# Binding a strand edge on a Clostridium UPF0102 protein

An exposed β-strand edge poses a particular chemical problem. Its backbone amides and carbonyls are already satisfied by water, so a binder must replace those hydrogen bonds in good geometry while accommodating the side chains nearby. On the target here, the Clostridium UPF0102 protein SAMN05444401_1383, those side chains included isoleucines, tyrosines and charges of both signs.

Target sequence: MHSMKREVGNYGEKIAADYVEKMGYNILKKNFKCSAGEIDIVAFKNKVLCFIEVKSRYSSQYGLPREAITYFKKDRMIKSSNYFIHKHGLYDYYVRFDILEVIFNHNNSDFYIDYIKDAFRLF

Starting minibinder, 92 residues: MKKNFKEMSIDEVIELVKKGKLKVPELKLIMPSPFYPGSTRETTFENLTKEKALEVLENFKKEIRKLGKDYVLKYKNDNGYIELKAIKKEEQ

Predicted starting complex, target first:
Amino acid sequence: MHSMKREVGNYGEKIAADYVEKMGYNILKKNFKCSAGEIDIVAFKNKVLCFIEVKSRYSSQYGLPREAITYFKKDRMIKSSNYFIHKHGLYDYYVRFDILEVIFNHNNSDFYIDYIKDAFRLF
Amino acid sequence: MKKNFKEMSIDEVIELVKKGKLKVPELKLIMPSPFYPGSTRETTFENLTKEKALEVLENFKKEIRKLGKDYVLKYKNDNGYIELKAIKKEEQ
């Protein structure tokens, strides 16, 4: 089954992975799946283990940082990250949860990236 | 704070772009997240024309005005990669 939404999501995940690597992260896993859920990108930099949710959408406007990045399934990400950490023995790293949104232009192939580091805090 | 950041107003940045004295083919905007308290939002644009850069900067100007007088804008030009960072004055 192939849909326009799935195609945009797959392209957005490729863009997100390329961006994350360009920013100096080492990608440990893409599209990690377990019984608790899934994580789009697991990346590592400077003793920080980052679990990244990738979102894609269209917009005809540029640079609206105030746009809502509104839904975040915190519980499933935490559980999936714990599974990943346990499976790979990655206990001695700082853990961070990020949201990366790729925003495509309706009228051409342009896009921009909106990256929220540390999207939720434990305190 | 990195040593090569300097304080500039958003109006100064916009004026330099309008006059063609500052080219902004790549731009990173950094500000506090309005939706995730304590988090930083980084927005990255590539392949900007002058007209698109001005649109982005005008929208960013509106967003930083909402932060109020406690915030200043820091500017960095790393060989054509422009970074604008809105930070609280006491946290420079």

All structures and outcomes below came from computational prediction, and none was measured in an experiment.

## The starting interface

The binder's second strand lay along the target's edge, with binder Thr40, Glu42 and Thr44 making backbone hydrogen bonds to target Lys117, Tyr115 and Ile113, respectively. In the preceding loop, binder Tyr36 rested against target Ile99, Ile116 and Ala119. The binder's second helix met target Tyr62.

Each mutant was made from the baseline, meaning the best design so far, and compared with it. All replacements were in the binder.

## The pairing strand and its neighbours

As a result of Pro37Gln + Glu55Val, predicted affinity held roughly level, and the baseline stayed. Loop position 37 had no lasting target contact with either side chain. On the helix, binder Glu55 had leaned on target Tyr62, and valine gave that up. Binder Tyr36 also traded several of its contacts for hydrogen bonding to target Asp118, so losses and gains may have cancelled.

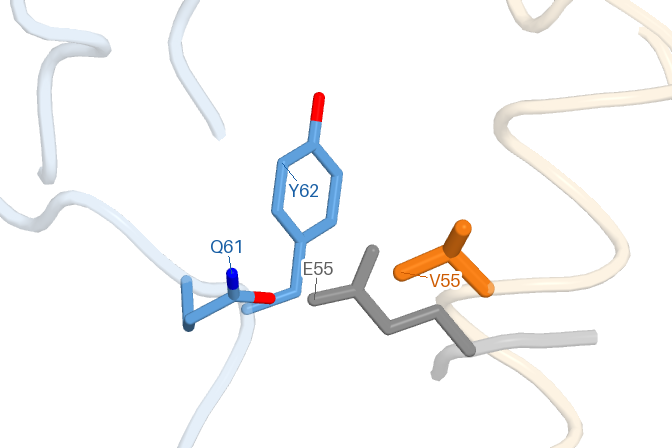
Glu55Val near target Gln61 and Tyr62, with the old side chain in gray, the new one in orange and target residues in blue. The close-ups each come from a single predicted structure, whose polar contacts are dashed; the text follows the consensus of the predictions, so the two can differ.

Here is what Ser39Tyr + Glu63Tyr did to this binder: it lowered predicted affinity sharply. Binder Ser39 had hydrogen-bonded from the loop to the backbone of target Asp118, while binder Glu63, on the helix, had no regular partner. The mutant could not be placed reliably on the target and was dropped. A ring may have crowded the serine's site, but either replacement could have been responsible.

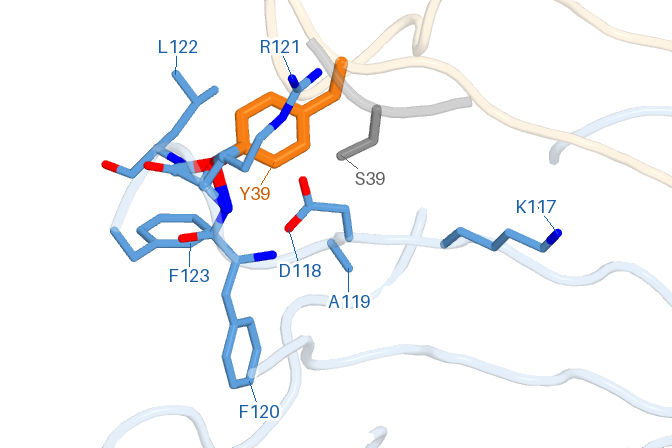
Ser39Tyr beside the target segment from Lys117 to Phe123.

Against the target, Phe45Leu made for a worse predicted binder and was not kept. From the pairing strand, phenylalanine had touched target Tyr62 and Tyr112, whereas the smaller leucine reached only Tyr112. The lost aromatic contact probably mattered in this baseline.

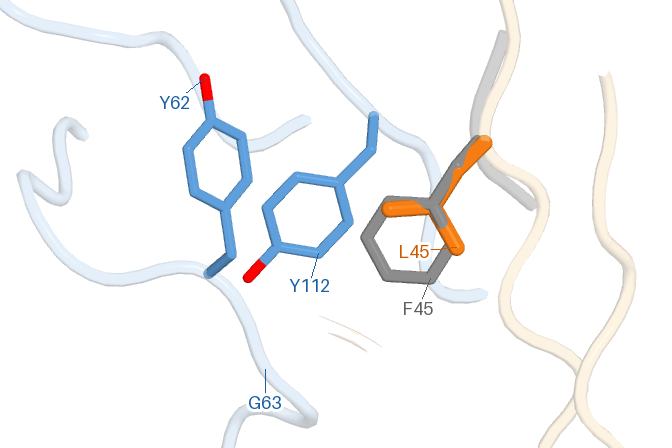
Phe45Leu with target Tyr62, Gly63 and Tyr112.

As a result of Glu42Pro, predicted affinity fell steeply. Binder Glu42 had paired with the backbone of target Tyr115 and formed a salt bridge with target Lys117. Proline has no amide hydrogen to donate, carries no charge and fits poorly within a strand, which plausibly explains why no dependable complex emerged. Glutamate stayed.

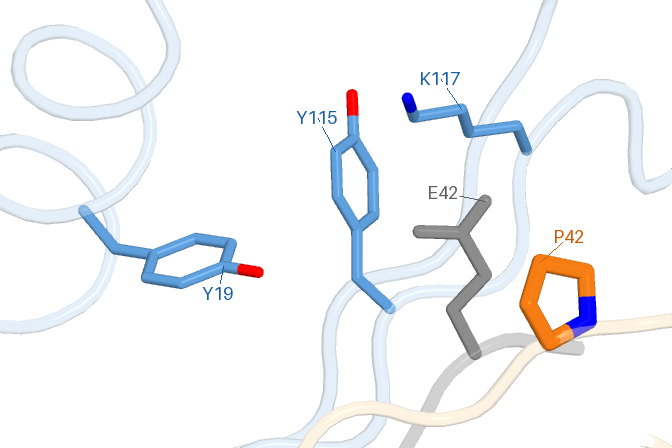
Glu42Pro with target Tyr19, Tyr115 and Lys117.

Here is what Thr40Tyr did: it left predicted affinity about the same. Threonine's backbone hydrogen bond to target Lys117 disappeared, and tyrosine only grazed target Tyr115, Ile116 and Lys117. This end of the strand pairing apparently tolerated some loosening, though the mutant was not adopted.

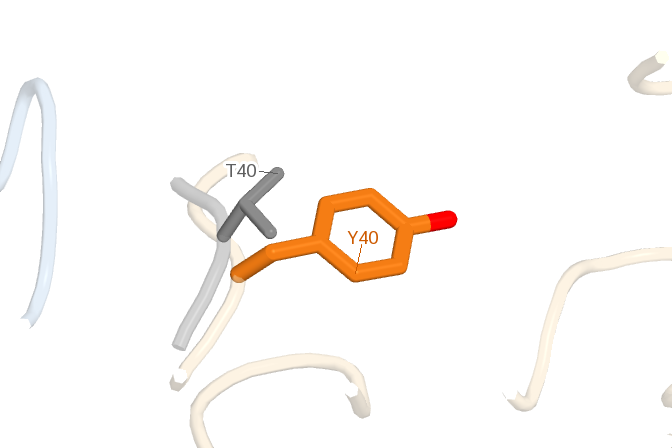
Thr40Tyr, with no target residue near enough to be drawn.

Against the target, Arg41Tyr + Lys66Gln made for a far worse predicted binder, with no trustworthy placement. On the strand, binder Arg41 had hydrogen-bonded to the backbone of target Pro65, lain against target Ile116 and formed a salt bridge with target Asp114. On the helix, binder Lys66 had sat near the like charge of target Arg66. Losing the arginine's contacts may have outweighed any relief of repulsion, although the replacements were not separated. The starting design remained the baseline.

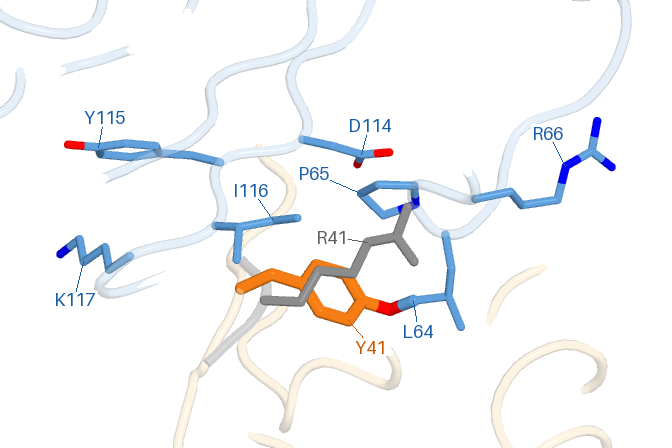
Arg41Tyr among target Pro65, Arg66, Asp114 and Ile116.

## The loop facing target Arg66

As a result of Phe35Asp, predicted affinity increased, and this mutant became the baseline. Phenylalanine had rested on target Arg66, while aspartate only brushed it and target Ala68. A negative charge may have suited that neighbourhood, but no salt bridge formed there. Elsewhere, binder Leu29, Arg41 and Thr43 gained contact with target Tyr62, and binder Arg41 lost its salt bridge to target Asp114. The benefit may therefore have come from a wider resettling of the interface.

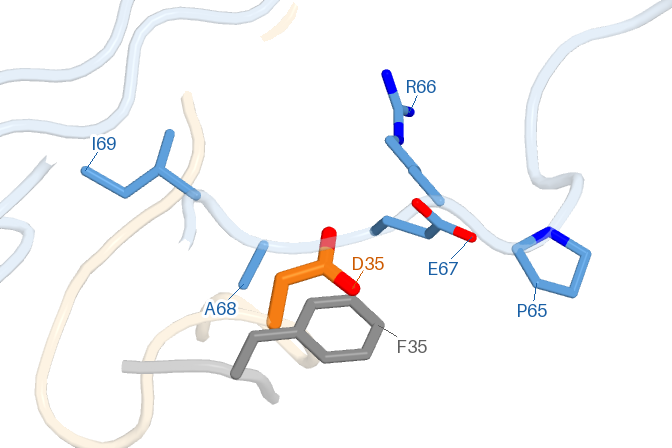
Phe35Asp beside the target loop from Pro65 to Ile69.

Here is what Ser33Asp did to this binder: it raised predicted affinity. Serine had skimmed target Ile116, whereas aspartate formed a salt bridge with target Arg66, a likely source of the gain because a carboxylate complements arginine in both charge and hydrogen bonding. Binder Thr40 also recovered a backbone bond to target Lys117 that had lapsed with Phe35Asp, while binder Ser39 lost its bond to target Asp118. The replacement was carried forward.

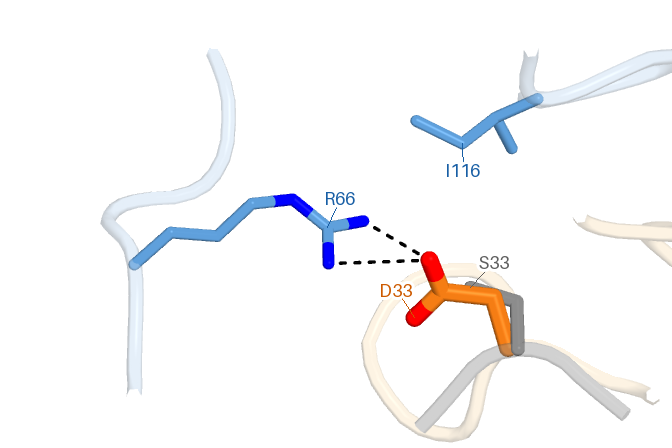
Ser33Asp with target Arg66 and Ile116.

Against the target, Glu26Asp + Asp35Tyr made for a better predicted binder, and both entered the baseline. Position 26, in the binder's first strand, had no stable target contact before or after. Binder Tyr35 replaced aspartate's glancing touch by lying against target Arg66 and hydrogen-bonding to its backbone. With binder Asp33 now supplying negative charge, position 35 was perhaps better used for a ring with a polar tip. The contacts pointed to the tyrosine, but no mutant isolated its effect.

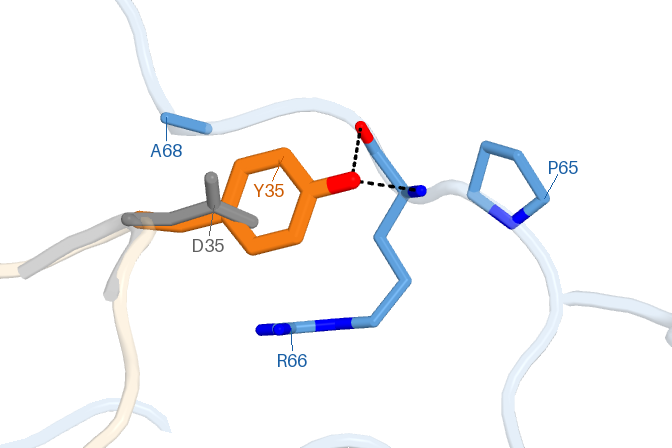
Asp35Tyr with target Pro65, Arg66 and Ala68.

## The scaffold and the flanks of the interface

As a result of Lys74Leu, predicted affinity decreased greatly, so lysine was retained. Neither residue at this third-strand position engaged the target, and direct contacts did not explain the result. The effect may have been indirect: binder Asp33 lost its salt bridge to target Arg66, and binder Leu29 and Arg41 lost contacts with target Tyr62.

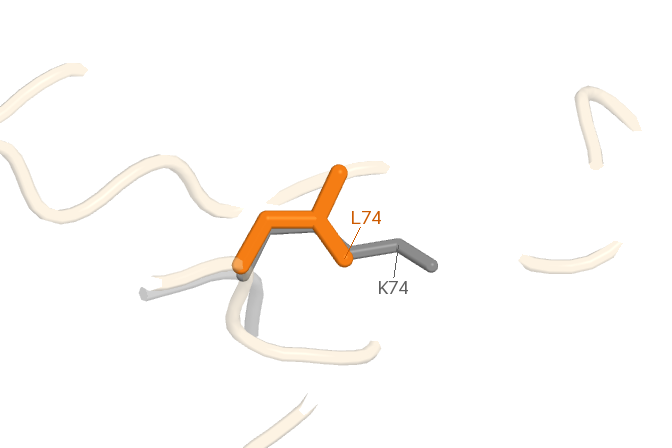
Lys74Leu, with no target residue within drawing distance.

Here is what Tyr36Arg + Glu63Asp did: it lowered predicted affinity severely. Binder Tyr36 had nestled among target Ala68, Ile99, Ile116 and Ala119 and hydrogen-bonded to the backbone of target Ile69. Arginine offered only a hydrogen bond to target Thr70. Binder Glu63 had by now acquired a hydrogen bond to target Tyr62, but the shorter aspartate touched target Leu64 instead. A charge probably suited the nonpolar patch poorly, though both replacements may have contributed. Neither was kept.

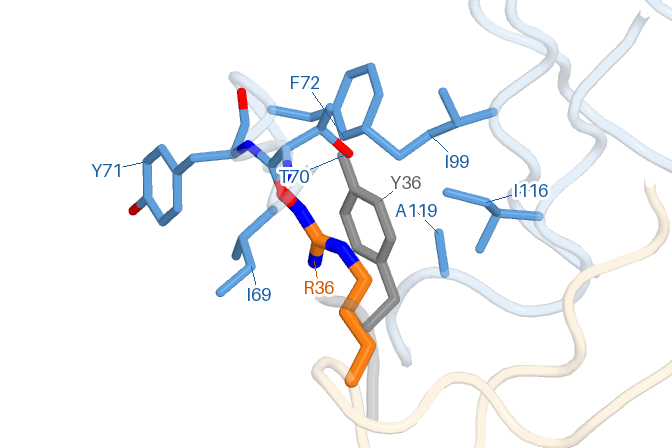
Tyr36Arg with target Ile69, Thr70, Ile99, Ile116 and Ala119.

Against the target, Phe45Leu on the current baseline made for an essentially unchanged predicted binder, and phenylalanine stayed. Leucine again kept contact with target Tyr112 and lost it with target Tyr62. That tyrosine had since gained other partners, including binder Leu29 and Thr43, which may have cushioned a loss that was costly earlier. The effect of a replacement thus depended on its background.

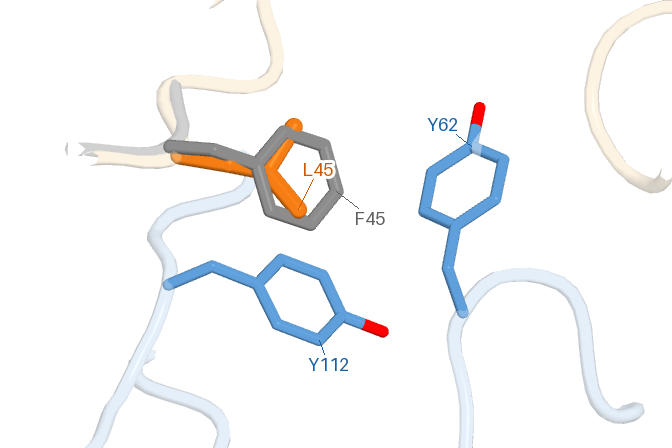
Phe45Leu with target Tyr62 and Tyr112.

As a result of Pro25Lys, predicted affinity held about steady, leaving the baseline as it was. Neither side chain at this loop position made persistent contact with the target, and no contacts changed elsewhere.

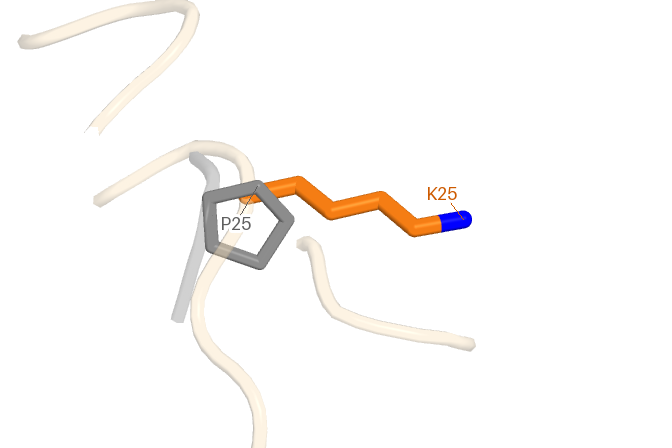
Pro25Lys, with no target residue close enough to show.

Here is what Asp33Pro + Lys52Arg did to this binder: it cut predicted affinity heavily. Proline gave up the loop's salt bridge to target Arg66 and its contact with target Ile116. On the helix, where lysine had scarcely reached target Ser60, arginine hydrogen-bonded to target Tyr62 and formed a salt bridge with target Asp110. However, the binder shifted, and its Tyr35 came away from target Arg66. The new helix contacts apparently could not offset the disruption, and the pair was discarded.

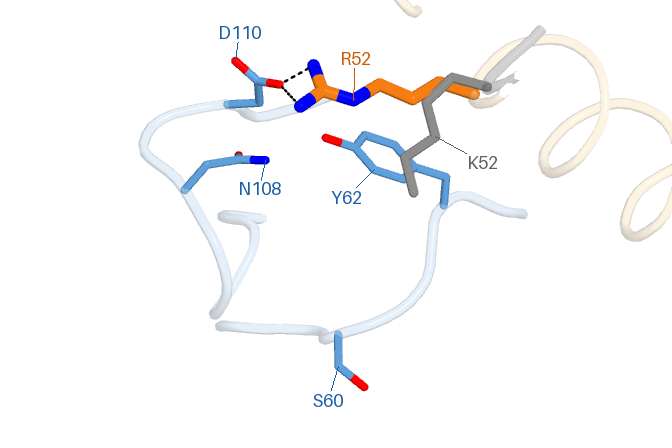
Lys52Arg with target Ser60, Tyr62, Asn108 and Asp110.

## The helix and strand around target Tyr62

Against the target, Glu63Leu made for a worse predicted binder and was set aside. Leucine touched target Tyr62 and Gly63 but could not reproduce glutamate's hydrogen bond to that tyrosine. Hydrogen bonds from binder Arg41 to target Tyr62 and from binder Tyr35 to target Arg66 also vanished, suggesting that nonpolar contact could not substitute for this polar network.

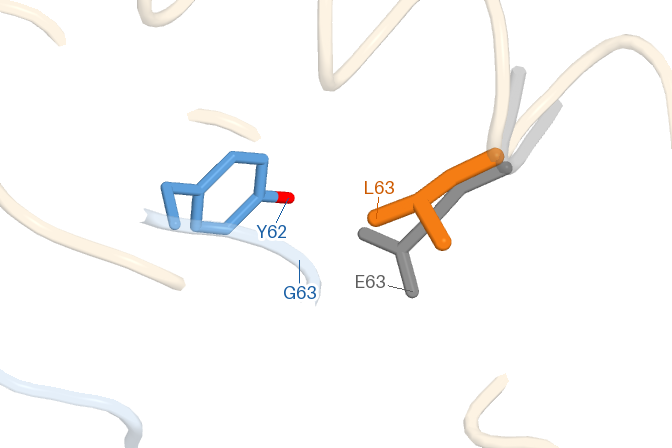
Glu63Leu beside target Tyr62 and Gly63.

As a result of Arg41Met, predicted affinity dropped sharply, and the binder's position became uncertain. Arginine had hydrogen-bonded to target Tyr62 and lain across target Asp114 and Ile116. Methionine is also long and flexible but lacks the guanidinium group, so that group appeared important despite the nearby positive charge of target Arg66. Arginine was retained.

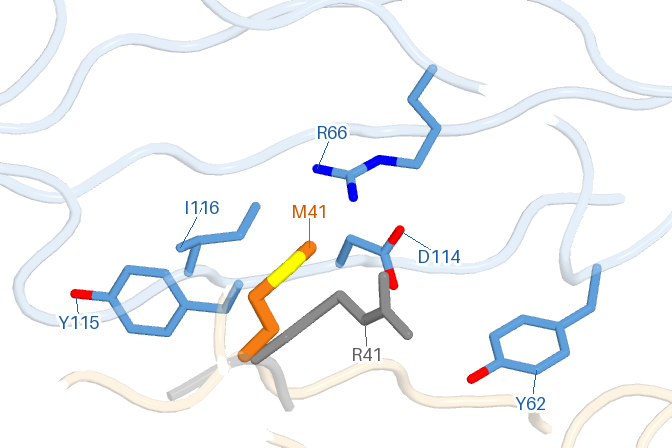
Arg41Met laid onto the baseline's pose, with target Tyr62, Arg66, Asp114 and Ile116.

Here is what Val56Phe did: it lowered predicted affinity greatly, and valine stayed. Both side chains reached from the helix to target Tyr62. With the larger ring, however, binder Phe60 lost contact with that tyrosine, and binder Asn59 lost its hydrogen bond to target Gln61. The extra bulk probably displaced neighbours in an already filled space.

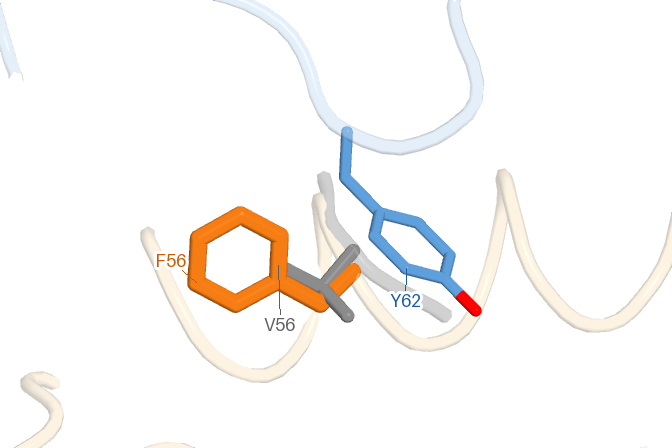
Val56Phe beside target Tyr62.

Against the target, Ser39Glu + Arg41Asn made for a far worse predicted binder, which found no convincing bound arrangement and was not kept. Binder Ser39 had lightly touched target Ile116 through Ala119, so glutamate might have been repelled by target Asp118. Asparagine was probably too short to span arginine's contacts with target Tyr62, Asp114 and Ile116. The two effects could not be separated.

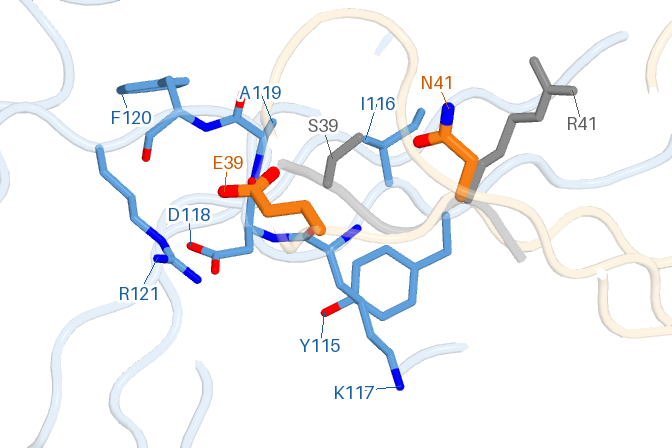
Ser39Glu + Arg41Asn laid onto the baseline's pose, beside target Tyr115 through Arg121.

## The interface as a whole

The best design carried Glu26Asp + Ser33Asp + Phe35Tyr and was predicted to bind far better than the start, with a confidently modelled interface.

Final sequence: MKKNFKEMSIDEVIELVKKGKLKVPDLKLIMPDPYYPGSTRETTFENLTKEKALEVLENFKKEIRKLGKDYVLKYKNDNGYIELKAIKKEEQ

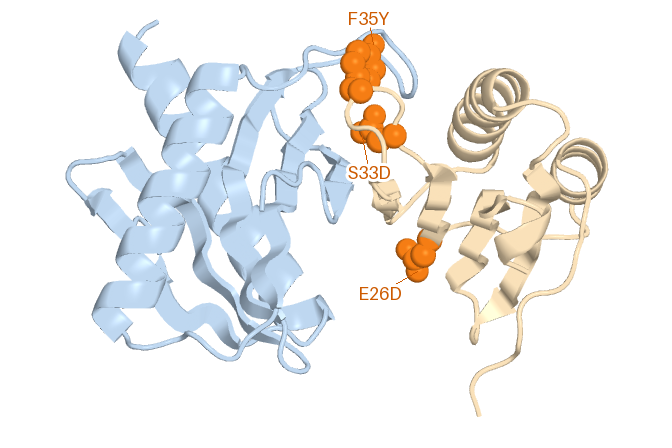
The whole final complex, with the target in pale blue, the binder in pale orange and side chains that differ from the start as orange spheres.

The predictions favored an intact binder strand paired with target Ile113 through Lys117, with glutamate at binder position 42 and arginine at 41. In the binder's loop, they favored aspartate at 33 and tyrosine at 35 around target Arg66, and tyrosine at 36 on the nonpolar patch. Around target Tyr62, they favored a compact valine at binder position 56, a hydrogen-bonding glutamate at 63 and a hydrophobic residue at 45, where phenylalanine was the safer choice.

They disfavored proline in the pairing strand, extra bulk at binder position 56, leucine at 63 or even at the noncontacting 74, and every mutant that lacked binder Arg41. Paired replacements also argued, less directly, against proline at binder position 33, arginine at 36 and larger side chains at 39.